The target is a DUF4327 domain-containing protein from Planktothrix, and the sequence used here may be a single domain of it. Its binding site spans helices and adjoining loops, with a mixture of hydrophobic and charged side chains. The binder is a nanobody (VHH) of 123 residues.

Target sequence: MSQKVIHPMDKLQRQVDSLVKSDIIKPSDSLWKIALLYGDEWKYWKQELLEFGFSMQDPLSELLAVEAWDEDED

Starting nanobody sequence: QVQLQESGGGLVQAGGSLRVSCAASGRTFDIYGIAWFRQAPGKEREFLAAMTRGGSTTYGDSVRGRFTISRDYAKNSVDLQLDGLRPEDTAVYYCAALVVLRSGGYVRLDDYWGQGTQVTVSS

Folding the sequences together gives this model.
């Protein structure tokens, strides 16, 4: 029986997806809006986003399009 | 219902400093936070810094250590101190506000943008 560990970025992706589906923000909005919404917690997520090549100007749709957060493939 | 006015731009020599200000008016208590951007001709708008209502800050990588975001409560403004300016910092500097909009049973977050203030750094 295999056990999957949920990647931390999956949590962020789900939270952003929920905000988009509720029409609170739009998929065309940029990541900087998430930085403002998360406040102190953003320092936490920023490092992960940079490691995956994201920037504050990137649209949320690019974050939402990631199907797997697999860091093990070098 | 939120209006933003940038000020403080101008011409400065390399190595110099400027302070740009983003003054907000209207329904300002609905603002989640203020962000600063810049855009040079032919380039994409670049994130510089942001400050939340609670005072948390974040900075873009290219300007870390040189620019400082702060709040001026007397003027109800969010300022960006630009130190160590270089010719490549020449751009129009914009502020943006992320605002809560409430209508009936819906909550939405929208952004409002100022007109921009020109910063020109000569060598």
């Amino acid at each position: 029986m295999s056990q999957k560990v949920i990647h931390p970025m999956d949590k962020l992706q789900r939270q952003v997806d929920s905000l988009v589906k509720s029409d609170i923000i739009k998929p065309s909005d940029s990541l900087w809006k998430i930085a403002l919404l998360y406040g102190d917690e953003w320092k936490y997520w920023k490092q992960e986003l940079l490691e995956f090549g994201f920037s504050m100007q990137d649209p949320l749709s690019e974050l939402l399009a990631v199907e797997a957060w697999d860091e093990d493939e070098d | 219902q939120v209006q933003l006015q940038e000020s403080g731009g101008g011409l400065v020599q390399a190595g110099g400093s400027l302070r740009v200000s983003c003054a907000a008016s209207g329904r300002t208590f609905d603002i989640y936070g203020i962000a600063w951007f810049r855009q040079a001709p032919g380039k994409e708008r670049e994130f510089l810094a942001a400050m939340t209502r609670g005072g948390s800050t974040t900075y873009g990588d290219s300007v870390r250590g040189r620019f400082t975001i702060s709040r001026d409560y007397a003027k109800n403004s969010v300022d960006l101190q630009l130190d160590g300016l270089r010719p490549e910092d020449t751009a129009v500097y914009y502020c943006a506000a992320l605002v809560v909009l409430r209508s009936g049973g819906y909550v939405r977050l929208d952004d409002y943008w100022g007109q921009g203030t020109q910063v020109t750094v000569s060598s």

Residues are numbered sequentially along each chain, without an antibody numbering scheme. Every structure, and every gain, loss or lack of change in binding, is a computational estimate and not a measurement. Each candidate is made from and compared with the parent sequence, meaning the best design up to that point.

## Candidate 1: Asp111Met

In silico, Asp111Met in CDR3 should lower affinity for the target sharply. The parent's Asp111 rests against target Trp32 and Lys33 and forms a salt bridge with the lysine, although it also lies near the like-charged target Asp29. With methionine, the nanobody cannot be placed reliably on the target. Removing the charge would relieve any repulsion from Asp29, but the salt bridge probably matters more.

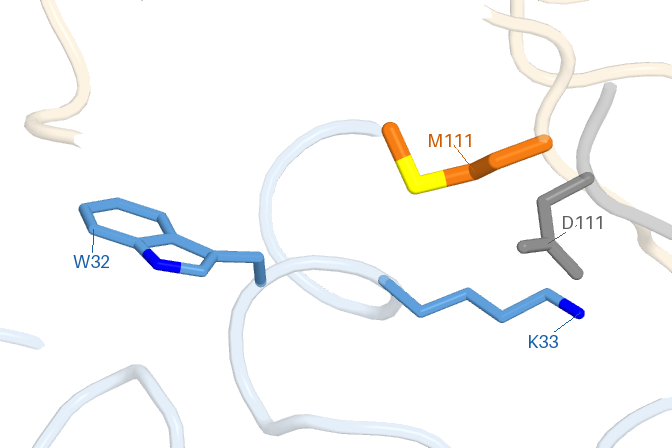
Asp111Met beside target Trp32 and Lys33, with the old side chain in gray, the new one in orange and target residues in blue. Here and below, any dashes link polar atoms that lie close in one sampled model; the text counts only contacts that most of the models share.

## Candidate 2: Met51Phe

Met51Phe in CDR2 seems to diminish predicted affinity. Met51 only grazes target Leu36, and the variant has no dependable binding geometry. So faint a contact does not explain the loss, though a rigid ring could disturb the packing that supports CDR2.

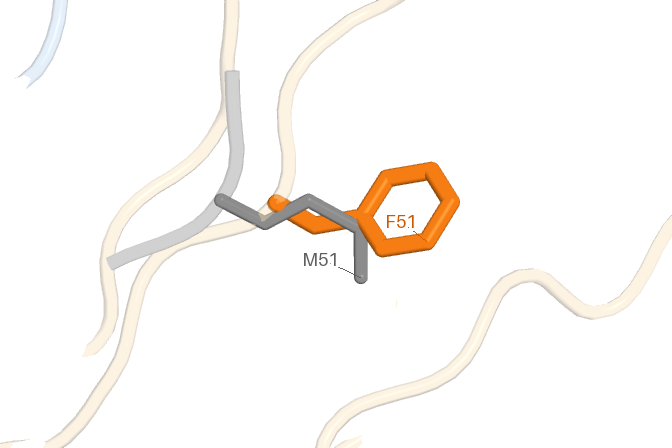
Close-up of Met51Phe, with no target residue near enough to be drawn.

## Candidate 3: Thr58Gln

Predicted binding of the target improves after Thr58Gln in CDR2. Threonine lies against target Trp42. Glutamine keeps that contact, adds one with target Ala35, and hydrogen-bonds to the backbone of target Ala35 and Gly39. Its longer side chain apparently brings an amide to backbone groups that threonine cannot reach. This candidate becomes the parent sequence.

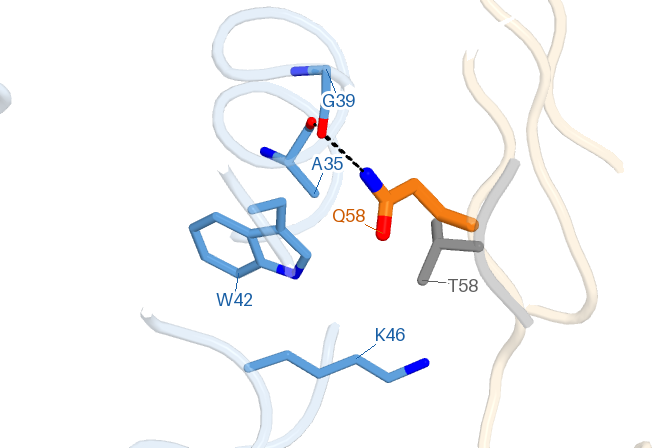
Thr58Gln with target Ala35, Gly39, Trp42 and Lys46.

## Candidate 4: Leu109Pro

Leu109Pro in CDR3 may render the binder far less potent than the parent sequence, according to the prediction. Leu109 makes a backbone-to-backbone hydrogen bond with target Ile24, while its side chain nestles against target Ile25 and Leu37. The proline variant yields no trustworthy complex. Proline lacks a backbone NH, restricts the loop and has less hydrophobic reach, so it could compromise both kinds of interaction.

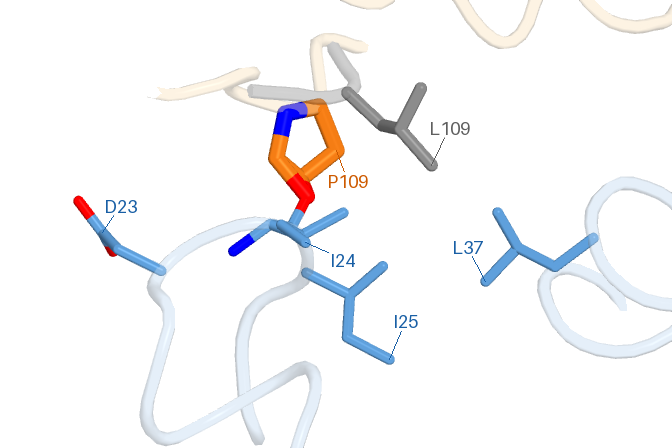
Leu109Pro with target Asp23, Ile24, Ile25 and Leu37.

## Candidate 5: Gln58Asp

All told, the Gln58Asp variant is predicted to bind the target much more weakly. Gln58 in CDR2 touches target Ala35 and Trp42 and hydrogen-bonds to the backbone of target Ala35 and Gly39, whereas the aspartate variant has no well-defined position. Aspartate is shorter and cannot donate hydrogen bonds to backbone carbonyls. Since the short but neutral threonine is accommodated here, the negative charge is the likelier problem.

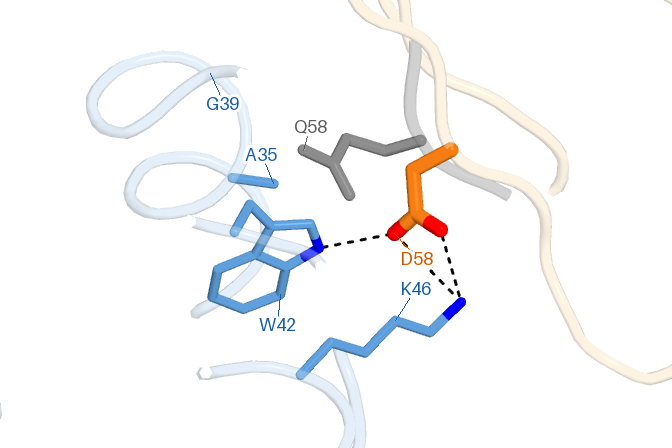
Gln58Asp with target Ala35, Gly39, Trp42 and Lys46.

## Candidate 6: Asp111Tyr

In silico, Asp111Tyr should reduce affinity greatly. The CDR3 aspartate contacts target Trp32 and pairs with target Lys33, and its replacement leaves the binding arrangement uncertain. An aromatic ring can in principle interact with both tryptophan and lysine, but here it appears to be no substitute for a compact, charged group.

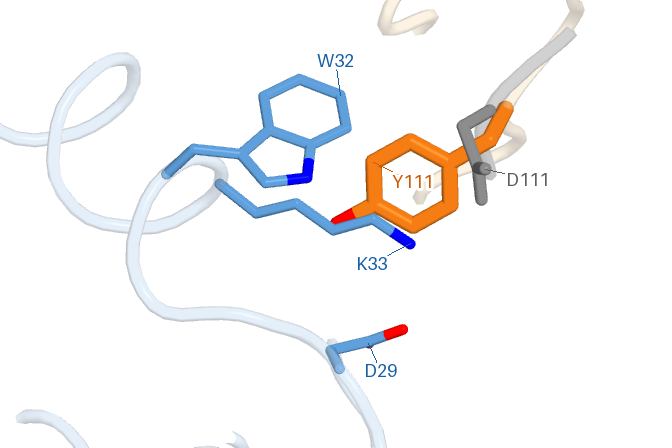
Asp111Tyr laid onto the earlier design's pose, with target Asp29, Trp32 and Lys33.

## Candidate 7: Ser56Asn

Ser56Asn in CDR2 seems to weaken modelled binding. Ser56 sits against target Gly39 and hydrogen-bonds to both the backbone and the side chain of target Asp40. No reliable complex emerges with asparagine. It too can form hydrogen bonds, which suggests that its larger size or different geometry fits poorly so close to the target backbone.

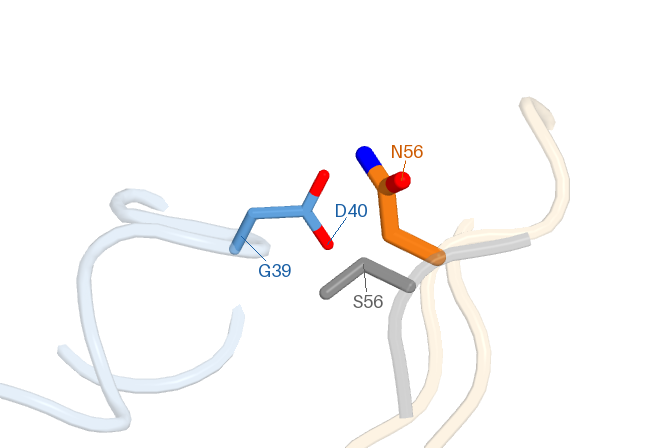
Ser56Asn with target Gly39 and Asp40.

## Candidate 8: Phe29Ser and Gln58Asp

Predicted binding deteriorates severely after Phe29Ser in CDR1 together with Gln58Asp in CDR2. Phe29 has no persistent target contact, while Gln58 engages target Ala35, Gly39 and Trp42. The double variant cannot be positioned with confidence. Gln58Asp alone already produces a large predicted loss, so Phe29Ser evidently does not rescue it, and the serine's own effect is unknown.

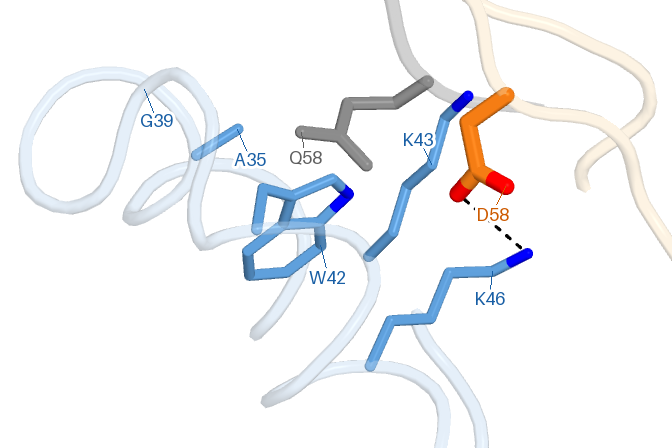
Gln58Asp with target Ala35, Gly39, Trp42, Lys43 and Lys46.

## Candidate 9: Ala50Tyr

Ala50Tyr in CDR2 may leave the binder much less potent than the parent sequence in the computed comparison. The methyl group of Ala50 meets target Leu36, and the tyrosine variant finds no consistent fit. If so small a side chain already reaches the target, there is probably no room for an aromatic ring.

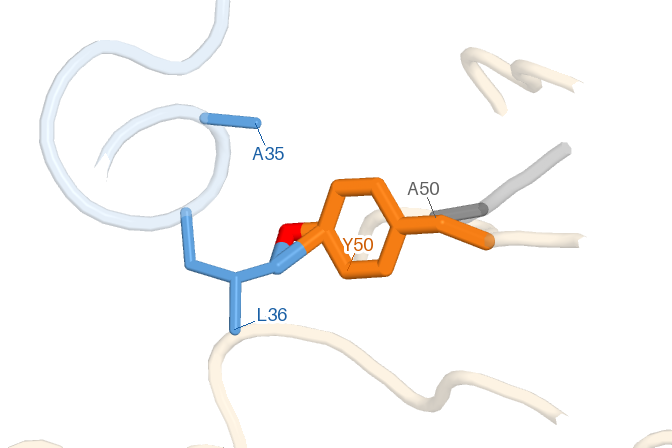
Ala50Tyr with target Ala35 and Leu36.

## Candidate 10: Asp111Leu

All told, the Asp111Leu variant is expected to bind far more weakly. Leucine resembles aspartate in its branching but cannot form the salt bridge to target Lys33, and the modelled complex is again unreliable. Methionine, tyrosine and leucine differ in shape yet fare alike at this CDR3 position. Loss of the charge is a plausible common cause, although all are also bulkier than aspartate.

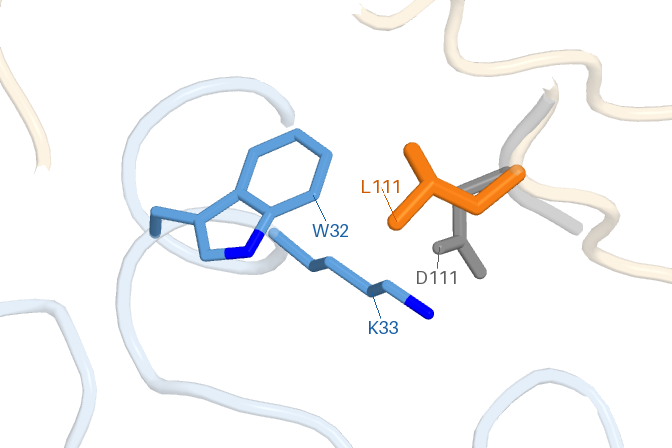
Asp111Leu laid onto the earlier design's pose, with target Trp32 and Lys33.

## Candidate 11: Arg108Gly

In silico, Arg108Gly in CDR3 should lower affinity. Arg108 lies near the like-charged target Lys26, whereas glycine merely brushes target Ile24. Binder Asp111 also ceases to lie close to target Asp29. Relief from these unfavorable pairings would be expected to help, so the contacts do not account for the result. One possibility is that glycine loosens the loop next to binder Leu109.

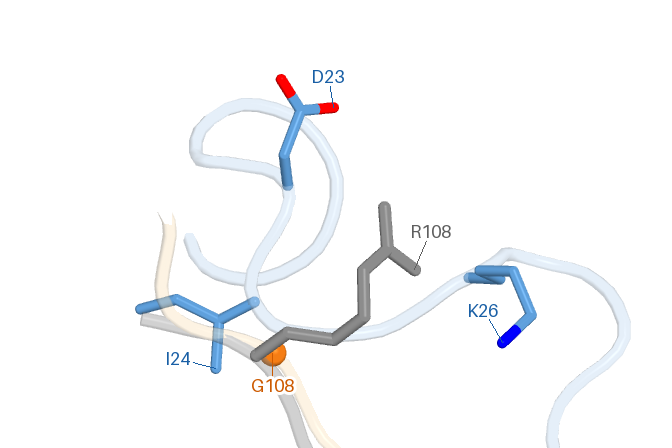
Arg108Gly with target Asp23, Ile24 and Lys26.

## Candidate 12: Tyr32Ile and Leu101Asp

Tyr32Ile in CDR1 combined with Leu101Asp in CDR3 seems to enhance predicted affinity. Binder Tyr32 leans on target Leu37 and hydrogen-bonds to its backbone, while isoleucine touches that residue only lightly. Position 101 has no lasting target contact with either side chain. Elsewhere, binder Gln58 loses its hydrogen bond and packing with target Ala35, and binder Arg108 is no longer close to target Lys26.

Reduced charge repulsion may contribute, but the contacts give no clear explanation, and neither mutation can be credited alone. Both are carried into the new parent sequence.

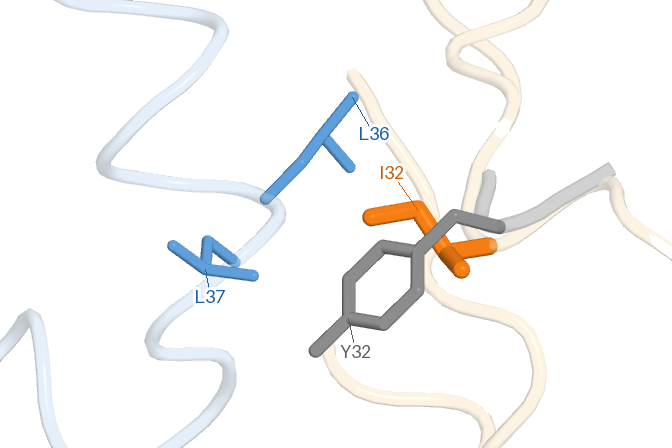
Tyr32Ile with target Leu36 and Leu37.

## Candidate 13: Ser103Thr

Predicted binding remains comparable after Ser103Thr in CDR3. Neither residue makes sustained contact with the target, so the extra methyl group presumably has little to gain or disturb. The parent sequence keeps serine.

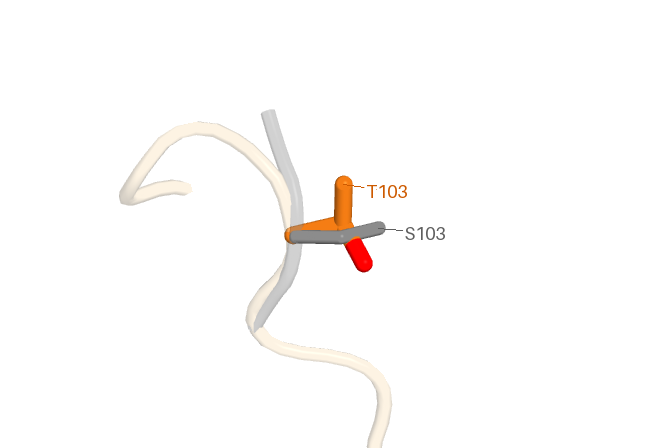
Close-up of Ser103Thr, with no target residue near enough to be drawn.

## Candidate 14: Val107Lys

Val107Lys in CDR3 may leave the binder about as potent as the parent sequence, by computational estimate. Valine and lysine both make only glancing contact with target Asp23 and Ile24. Lysine could in principle pair with the aspartate, but no salt bridge appears. The position seems peripheral, and the mutation is not retained.

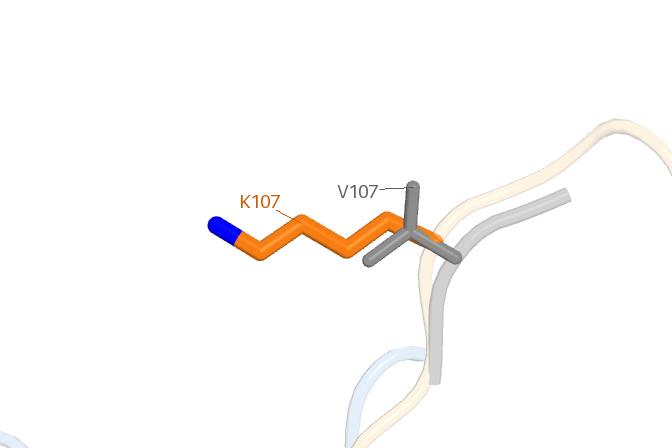
Close-up of Val107Lys, with no target residue close enough to be shown.

## Candidate 15: Thr52Ser

All told, the Thr52Ser variant is predicted to bind the target more strongly. Thr52 in CDR2 presses against target Leu36, whereas serine only skims Leu36 and target Gly39. Binder Phe47 gains a backbone hydrogen bond to target Gln57, and binder Gln58 gains contact with target Lys46. Meanwhile, binder Ser56 loses its hydrogen bonds to target Asp40, and binder Leu109 loses its packing against target Ile24.

Removing a methyl group may let the nanobody settle slightly differently, with the new contacts outweighing the lost ones. The hydrogen bonds to Asp40 thus appear dispensable. This candidate becomes the parent sequence.

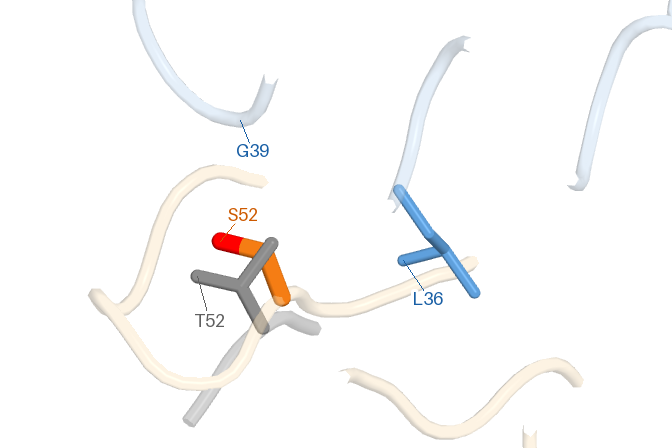
Thr52Ser with target Leu36 and Gly39.

## Candidate 16: Gly33Trp

In silico, Gly33Trp in CDR1 should cut affinity substantially. Binder Gly33 is just in touch with target Leu36, and the tryptophan variant gives no credible binding geometry. The largest side chain probably crowds the target in a space that glycine leaves open.

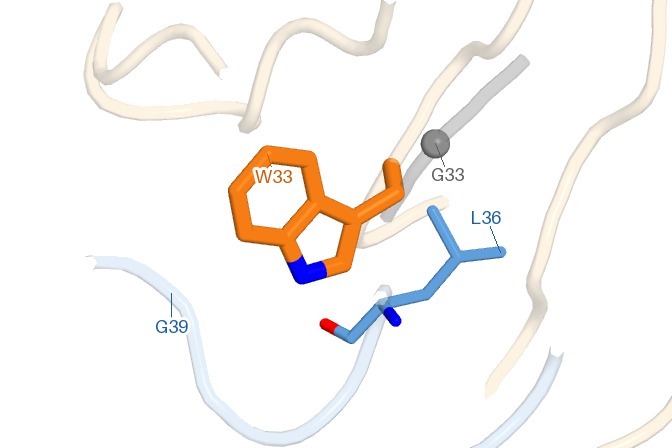
Gly33Trp with target Leu36 and Gly39.

## Candidate 17: Leu98Glu

Leu98Glu in CDR3 seems to diminish predicted affinity drastically. Leu98 lies against target Lys33 and Leu36, and with glutamate the placement of the nanobody becomes uncertain. Although a lysine is nearby, this spot appears to need hydrophobic packing, and burying a carboxylate beside Leu36 is likely to be costly.

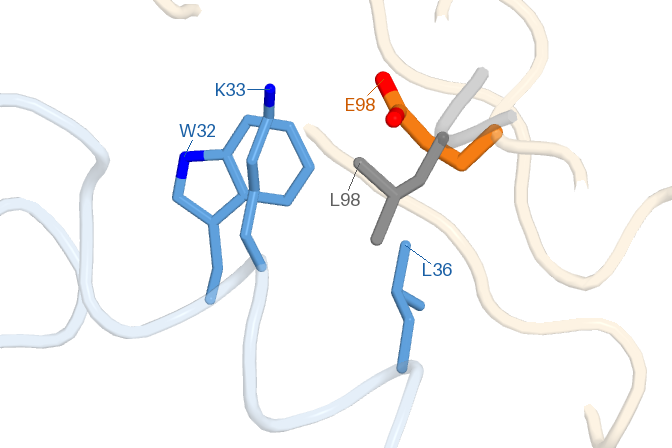
Leu98Glu with target Trp32, Lys33 and Leu36.

## The final design

The best design overall is candidate 15, which carries Tyr32Ile, Thr52Ser, Thr58Gln and Leu101Asp. It is predicted to bind far better than the starting nanobody, and its interface is modelled with confidence.

Final nanobody sequence: QVQLQESGGGLVQAGGSLRVSCAASGRTFDIIGIAWFRQAPGKEREFLAAMSRGGSTQYGDSVRGRFTISRDYAKNSVDLQLDGLRPEDTAVYYCAALVVDRSGGYVRLDDYWGQGTQVTVSS

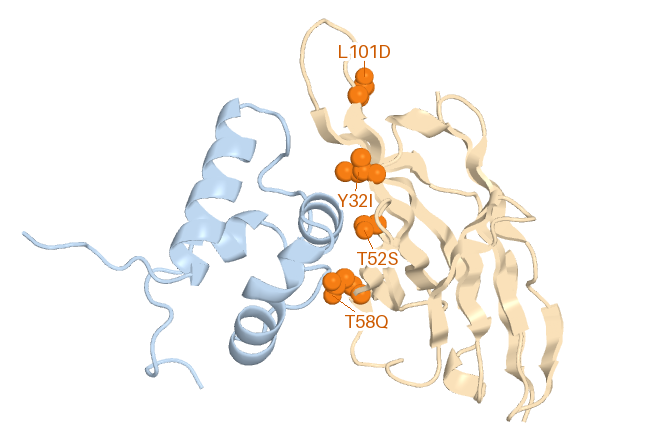
The final complex, with the target in pale blue, the binder in pale orange and side chains that differ from the start as orange spheres.

## What the target wants from a binder

The predictions favor hydrophobic coverage of target Trp32, Leu36 and Leu37. In the final model, binder Ala35, Phe37 and Phe47 surround Trp32, binder Ala50 and Leu98 meet Leu36, and binder Ile32 and Leu109 meet Leu37. Leu109 also touches target Ile25 and makes a backbone hydrogen bond with target Ile24. The framework contributes further through backbone hydrogen bonds from Arg45 and Phe47 to target Gln57, though these framework positions remain untested.

Among polar residues, the predictions favor aspartate at binder position 111, paired with target Lys33 despite the nearby Asp29. They also favor a long, neutral amide at position 58, where glutamine finally contacts target Trp42, Lys46 and Met56 and hydrogen-bonds to Lys46. Small side chains are preferred at binder positions 33, 50, 52 and 56, which face target Leu36 and Gly39, while positions 103 and 107 tolerate the changes tried.

The changes predicted to be most damaging are large aromatics at binder position 33 or 50, aspartate at 58, glutamate at 98, proline at 109 and bulkier uncharged residues at 111. Phenylalanine at 51, asparagine at 56 and glycine at 108 are also disfavored, though less severely.